# Side chains at the interface of a nanobody and a phage connector protein

The target, a phage gp6-like head-tail connector protein: MATTADQVLSDIKSYLHITWQDENTDKNLTGFINRGMARLQKTAGASLDFTVEDLPRELLFDYVRYANSQALEMFEKNFESELVSLHIEYQANSVDNSGGETTP

The starting binder, a nanobody (VHH): EVQLVESGGGVVQPGGSLRLSCAASGFTISDYVMYWYRQAAGIERELIAAIVTDGTANYVDSVKGRFTISRDNSENTMYLQMNSLRAEDTGLYYCARKRGPTLLFYASRVLIWGQGTLVTVSS

In silico complex, binder last:
Amino acid sequence: MATTADQVLSDIKSYLHITWQDENTDKNLTGFINRGMARLQKTAGASLDFTVEDLPRELLFDYVRYANSQALEMFEKNFESELVSLHIEYQANSVDNSGGETTP
Amino acid sequence: EVQLVESGGGVVQPGGSLRLSCAASGFTISDYVMYWYRQAAGIERELIAAIVTDGTANYVDSVKGRFTISRDNSENTMYLQMNSLRAEDTGLYYCARKRGPTLLFYASRVLIWGQGTLVTVSS
Repeated sequence: MATTADQVLSDIKSYLHITWQDENTDKNLTGFINRGMARLQKTAGASLDFTVEDLPRELLFDYVRYANSQALEMFEKNFESELVSLHIEYQANSVDNSGGETTP
Repeated sequence: EVQLVESGGGVVQPGGSLRLSCAASGFTISDYVMYWYRQAAGIERELIAAIVTDGTANYVDSVKGRFTISRDNSENTMYLQMNSLRAEDTGLYYCARKRGPTLLFYASRVLIWGQGTLVTVSS
């Protein structure tokens, strides 16, 4: 169903070259992962599978990389096109017109 | 005040072309991700194209290869060149800007809209 942080934590640690075990590191990364998944799913307007080697997973790993480097404010700027692509590709959010939509 | 004004809609035959314009005032168009939406009768508004701040364009599959989004920063205007038009392209076309840069893309569902320009593709 929904991806959990536990499903990606080890791969993200490998991506970040983190080779040590540290409970505080794991808690911090778990927090970044959970935030990243929530924000990317809002961008897409749909649930995403972050375990598949595709754009959602790529964006999550880089979201966490930027968050971990205290540079998160640059993530949206550097991935504008990819975030727009994510929204367009997963534009399955039909406007059921109940959710504060973009009507003028 | 931020305003967006669409123009260039009209009646064309299938296979024809139109260029839509979105004139922006109250902000610099190149500072924001800009969008084109369309709405056919009885159907929800759909996002069809976007241009990001560095000028990179994105399209839905149904218009890819037929439509080209662009902008002219000296005119503060975005364009949608529509080629090989089909009956299903008929609808009201809107340009839009996301509300602000301080939020992630999810908040871009809160958009600033123009009034729309009507495109009719009929024989």

The site was mostly helical. Target Glu80, Leu83, Val84, His87 and Ile88 formed its core, with target Arg39, Lys42, Thr43 and Glu76 also involved. The nanobody met it with three binding loops, CDR1 to CDR3, and part of its framework.

All structures and binding outcomes were computed predictions, not measurements. Numbering is sequential along each chain rather than by an antibody scheme, and residues belong to the binder unless marked as the target's. Each round applied replacements to the best design so far, the incumbent, and was judged against it.

## The CDR2 and CDR3 loops

Round 1 changed Thr53 to Arg, Leu103 to Arg and Leu111 to Thr, and the variant was predicted to bind worse. Thr53 had packed against target Glu80 and hydrogen-bonded to it, Leu103 had grazed target Glu76, and Leu111 had no regular partner. The variant could not be placed reliably, leaving the cause uncertain, and the starting design stayed.

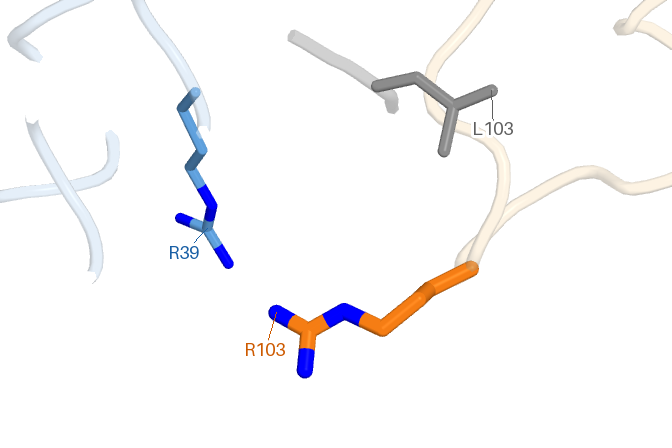
Leu103 to Arg is overlaid on the earlier pose near target Arg39, with the old side chain gray, the new one orange and the target blue. The close-ups each come from a single predicted structure, whose polar contacts are dashed; the description keeps to bonds found in a majority of the models.

Round 2 changed Lys98 to Asn and Tyr106 to Phe, both in CDR3, and computed binding went up sharply. Lys98 had formed a salt bridge with target Glu76, whereas Asn98 made no lasting contact. The binder shifted: Tyr106 had rested on target Lys42, but Phe106 lay against target Val84 and His87. Ala50 also reached target Val84, while Phe105 left target Thr43. Removing the hydroxyl may have let the ring settle on a less polar surface, although neither replacement was tested alone. Both were carried forward.

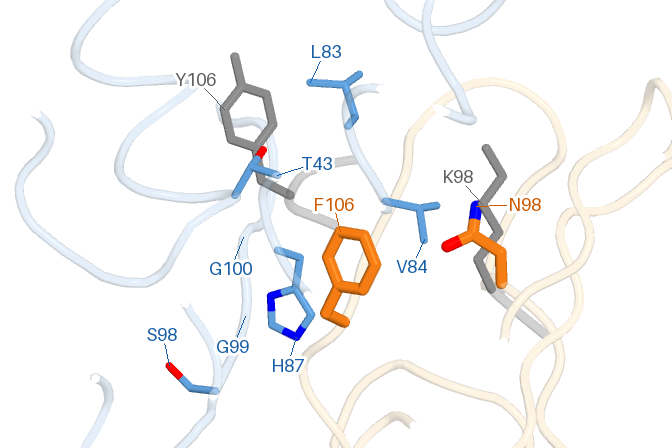
Tyr106 to Phe and Lys98 to Asn are shown in the new pose with target Thr43, Leu83, Val84 and His87.

In round 3, Asp54 to Tyr, Phe105 to Trp and Val110 to Asp were together expected to help. Asp54 had only brushed target Glu80; Tyr54 packed against target Glu80 and Ser81 and hydrogen-bonded to the latter's backbone. Phe105 had been left without a steady partner, whereas Trp105 lay against target Arg39 and Lys42. Position 110 stayed unengaged. Removing a negative charge near a glutamate and adding aromatic packing could both have contributed. All three replacements entered the incumbent.

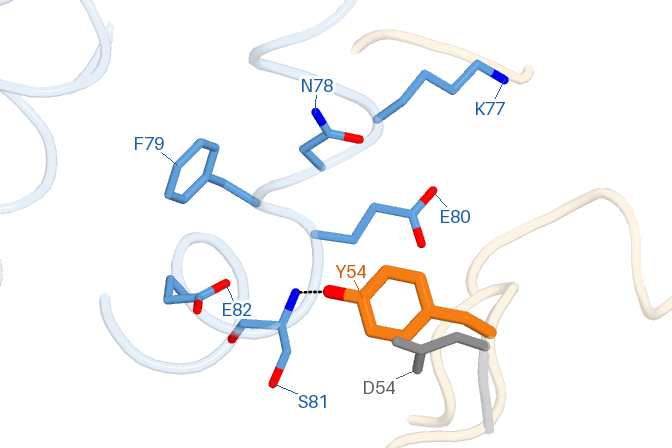
Asp54 to Tyr appears beside target Lys77 through Glu82.

Round 4 tried Thr53 to Phe and Tyr54 to Thr, a pair predicted to destabilize the complex. Phe53 kept the backbone hydrogen bond to target Glu80 but lost threonine's other hydrogen bond and its packing. Thr54 retained none of the tyrosine's contacts, and Thr56 came away from target Ser81. A small hydroxyl-bearing residue at 53 probably suited the carboxylate better than a phenyl ring. Neither replacement was kept.

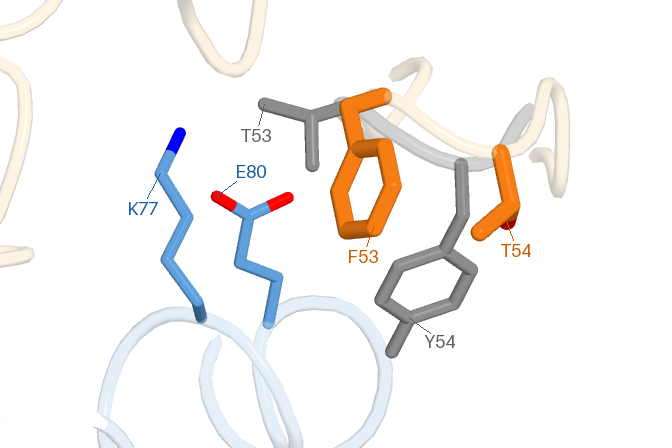
Thr53 to Phe and Tyr54 to Thr are drawn with target Lys77 and Glu80.

## The CDR3 tip and the surface around target Val84

With Leu104 to Pro, Trp105 to Tyr and Phe106 to Tyr, computed binding went down in round 5. Leu104 had packed against target Glu80 and Leu83, while proline merely grazed target Arg39, and Leu103 lost target Glu76. Tyr105 preserved the tryptophan's partners. Phe106 had touched target Thr43, Val84 and His87, and Tyr106 gave up the valine. Proline's constrained backbone or the added hydroxyl at 106 may have disturbed the fit. The incumbent stood.

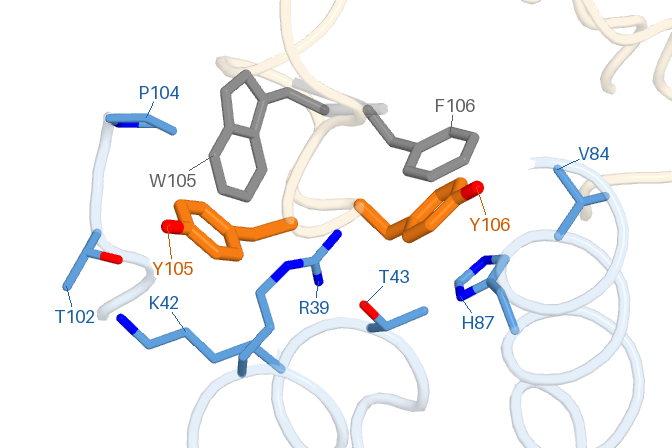
Phe106 to Tyr and Trp105 to Tyr appear among target Arg39, Lys42, Thr43, Val84 and His87.

Round 6 combined Ala50 to Ile with Phe106 to Glu, giving what was expected to be a much weaker binder, and it was set aside. Both original residues had rested on target Val84. No dependable complex emerged, but crowding at 50 and a charge against the nonpolar valine were plausible liabilities.

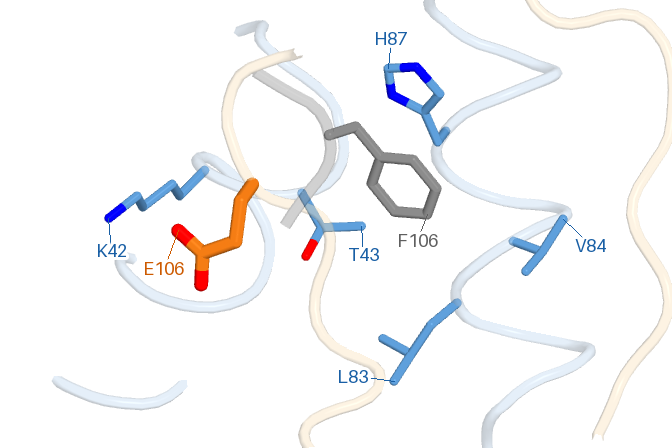
Phe106 to Glu is overlaid on the earlier pose near target Thr43, Leu83, Val84 and His87.

Leu103 to Lys and Trp105 to Asp left computed binding about the same in round 7. Leu103 had packed against target Glu76, while Lys103 only skimmed it and target Arg39. Asp105 lost the ring's contact with that arginine but packed against target Lys42 and formed a salt bridge with it. Leu104 gained a backbone hydrogen bond to target Arg39. New polar contacts apparently offset lost packing, and the incumbent was retained.

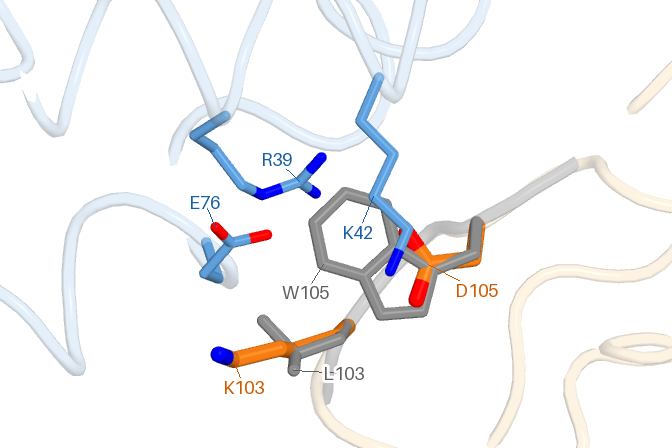
Trp105 to Asp and Leu103 to Lys are shown with target Arg39, Lys42 and Glu76.

Round 8 changed Leu103 to Phe and Leu104 to Phe, with essentially no change in predicted binding. Phe103 kept target Glu76 and added target Arg39, which Trp105 lost. Phe104 kept the leucine's partners, added target Glu76 and Val84, and made a backbone hydrogen bond to target Thr43. The loop seemed to accommodate larger side chains without profiting from them, and neither was adopted.

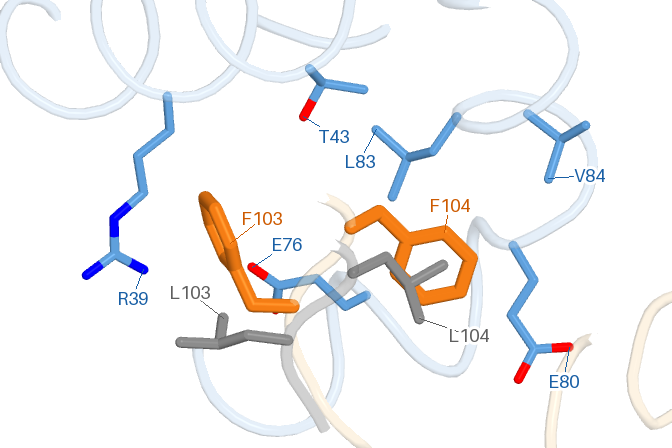
Leu103 to Phe and Leu104 to Phe appear with target Arg39, Thr43, Glu76, Glu80, Leu83 and Val84.

## The acidic and basic parts of the site

In round 9, Val33 to Lys, Val52 to Asn and Tyr54 to His were expected to hurt greatly. Val33, in CDR1, had packed against target Glu80, and the other two against target Glu80 and Ser81. Although lysine can pair with glutamate, the variant had no credible bound arrangement and was dropped. Close packing may have mattered more here than opposite charge.

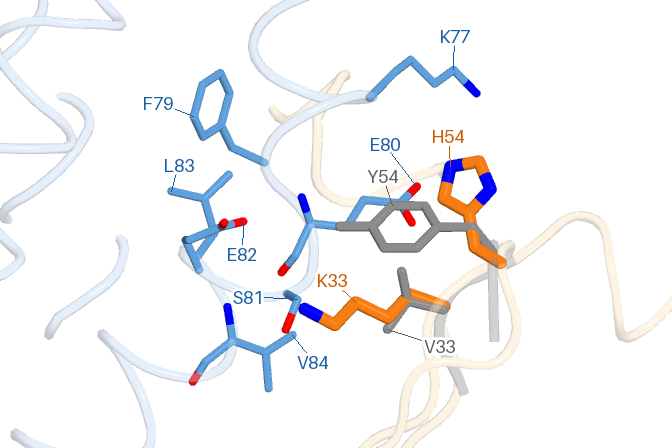
Tyr54 to His and Val33 to Lys are overlaid on the earlier pose around target Glu80 and Ser81.

Round 10 changed Ala57 to Thr and Trp105 to Phe, and the variant was predicted to bind better. Position 57 had no persistent contact before or after, and Phe105 lay against target Arg39 and Lys42 as tryptophan had. Framework Glu44 newly touched target Ser98, but the contacts did not clearly explain the gain. This variant became the incumbent.

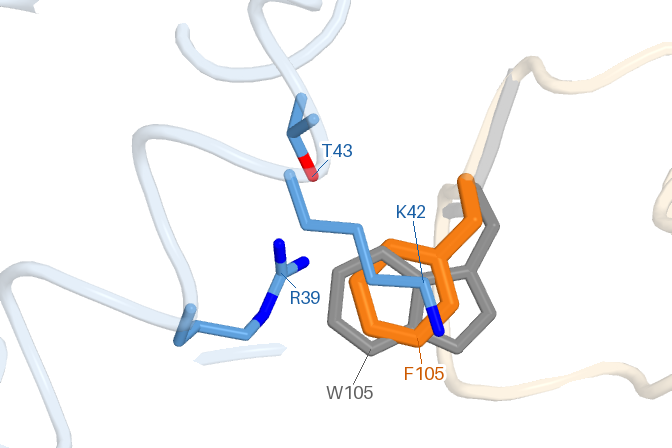
Trp105 to Phe is drawn beside target Arg39, Lys42 and Thr43.

Thr56 to Ala, Phe105 to Asp and Phe106 to Tyr, in round 11, were predicted to destabilize the complex severely. Ala56 scarcely reached target Ser81, where threonine had packed. Asp105 exchanged the ring's packing for a salt bridge with target Arg39, and Tyr106 kept target Thr43 but lost target Val84 and His87. The binder shifted, moving Leu103 from target Glu76 to Glu80 and Leu104 from target Glu80 to Arg39 and Tyr63, while Glu44 left target Ser98. Since Asp105 had been tolerated in round 7, suspicion fell more on the other two replacements. None was kept.

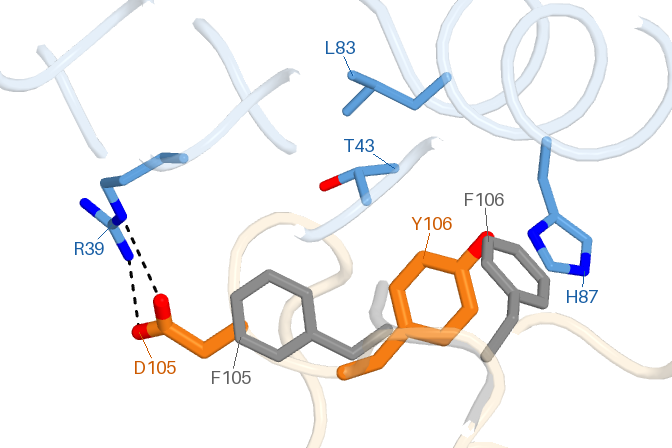
Phe106 to Tyr and Phe105 to Asp are shown in the new pose with target Arg39, Thr43, Leu83 and His87.

## CDR2 against target Ser81, Val84 and Ser85

Round 12 changed Tyr35 to Ser and Val52 to His, and computed binding fell steeply. Ser35 lost the tyrosine's faint contact with target Val84. His52 kept target Glu80 and Ser81 and added that valine, but Thr56 lost its packing on target Ser81 and Asn58 its hydrogen bond to that serine's backbone. Glu44 also left target Ser98. The bulkier histidine may have displaced its neighbors. The incumbent remained.

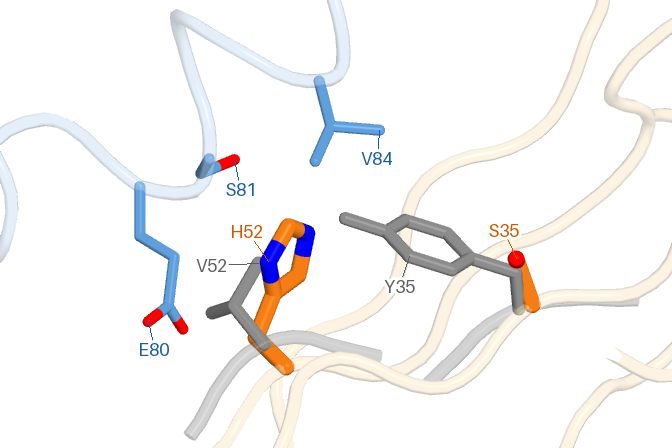
Val52 to His and Tyr35 to Ser appear with target Glu80, Ser81 and Val84.

The round 13 variant, with Ala50 to Leu and Val52 to Thr, was predicted to bind far worse and was discarded. Its position on the target was unresolved. Leucine may have been too large for alanine's place against target Val84, while threonine, though shaped like valine, put a hydroxyl into a nonpolar side chain that had packed against target Glu80 and Ser81.

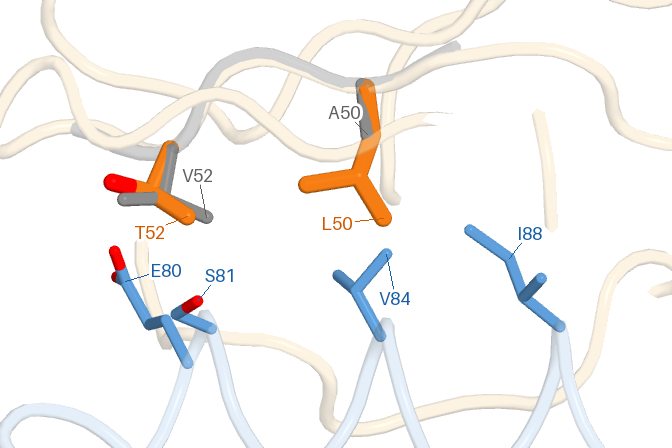
Val52 to Thr and Ala50 to Leu are overlaid on the earlier pose near target Glu80, Ser81, Val84 and Ile88.

Round 14 paired Ala50 to Glu with Asn58 to Leu, which was expected to hurt badly. Both original residues had touched target Val84, and Asn58 had hydrogen-bonded to target Ser81 and Ser85. No trustworthy pose was obtained, but a leucine side chain cannot make such bonds, and glutamate would probably have brought bulk and charge against the valine. The incumbent held.

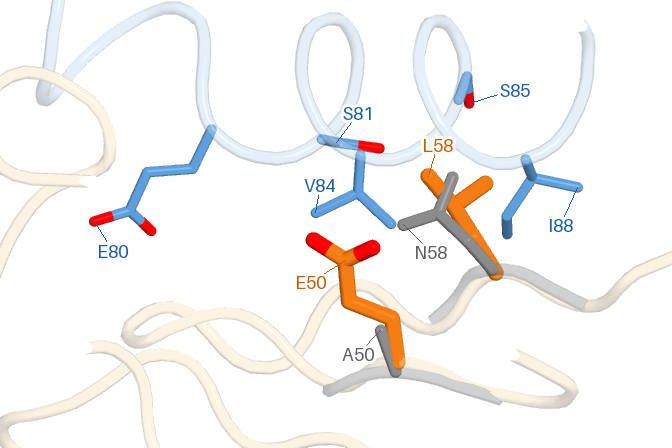
Asn58 to Leu and Ala50 to Glu are overlaid on the earlier pose near target Ser81, Val84 and Ser85.

In round 15, Asn58 to Tyr and Phe105 to Tyr sent computed binding far down. Tyr58 still hydrogen-bonded to target Ser81 and touched target Val84, but lost the bonds to target Ser85 and the target Ser81 backbone. Ala50 separated from target Val84, and Val52 and Thr56 from target Ser81. Tyr105 kept the phenylalanine's partners and added target Thr43, so crowding at 58 seemed the likelier cause. Neither replacement was retained.

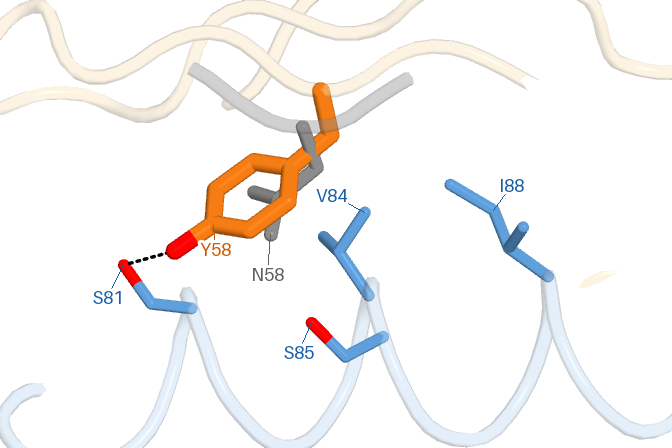
Asn58 to Tyr is drawn with target Ser81, Val84, Ser85 and Ile88.

Round 16 changed Val52 to Tyr and Tyr59 to Leu, and the result was expected to be a far weaker binder. Leu59 lost a glancing contact with target Ile88. Tyr52 kept the valine's partners and, along with Tyr35, packed against target Val84. Ala50 lost that contact, however, Thr56 left target Ser81, and Glu44 left target Ser98. As with histidine, a ring at 52 appeared to gain contact at its neighbors' expense. The variant was not adopted.

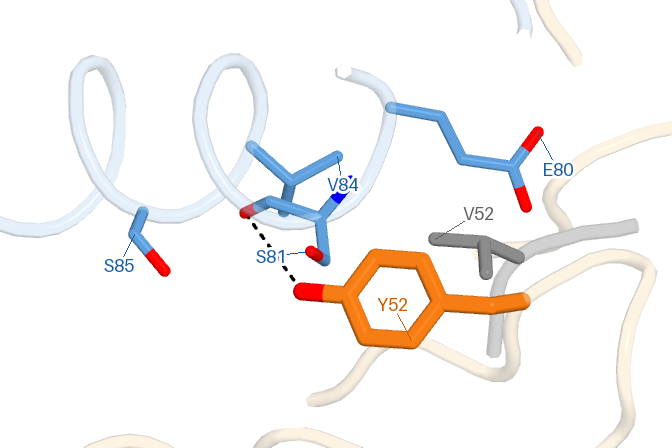
Val52 to Tyr is shown with target Glu80, Ser81, Val84 and Ser85.

## The whole interface

The best design overall came from round 10: EVQLVESGGGVVQPGGSLRLSCAASGFTISDYVMYWYRQAAGIERELIAAIVTYGTTNYVDSVKGRFTISRDNSENTMYLQMNSLRAEDTGLYYCARNRGPTLLFFASRDLIWGQGTLVTVSS

It carried Asp54 to Tyr, Ala57 to Thr, Lys98 to Asn, Tyr106 to Phe and Val110 to Asp, with position 105 back at Phe. Its interface was modeled confidently, and it was predicted to bind far better than the start. Tyr54, despite its earlier contacts, was not among the steady contacts in this model.

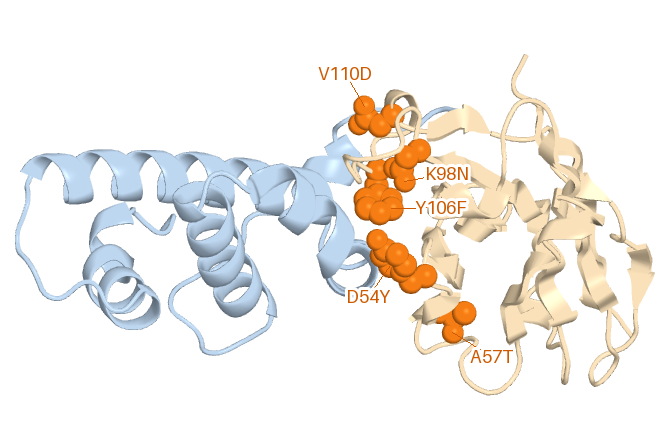
The final complex shows the target in pale blue and the binder in pale orange, with side chains that differ from the start as orange spheres.

Because replacements always came in groups, preferences at single positions remained inferences. The predictions favored a nonpolar ring, Phe106, against target Thr43, Val84 and His87. They also favored compact CDR2 side chains: Ala50 and Val52 for close packing, Thr53 for hydrogen bonds to target Glu80, Thr56 against target Ser81, and Asn58 for bonds to target Ser81 and Ser85. Val33 supported this patch, while the unvaried framework residues Leu47 and Val60 covered target Ile88. Positions 103 to 105 were more permissive, with Leu, Leu and Phe in the best design. The predictions disfavored variants with a hydroxyl or charge at 106, proline at 104, added polarity at 52, or extra bulk at 50, 52, 53 or 58, even when the larger side chain made new contacts of its own.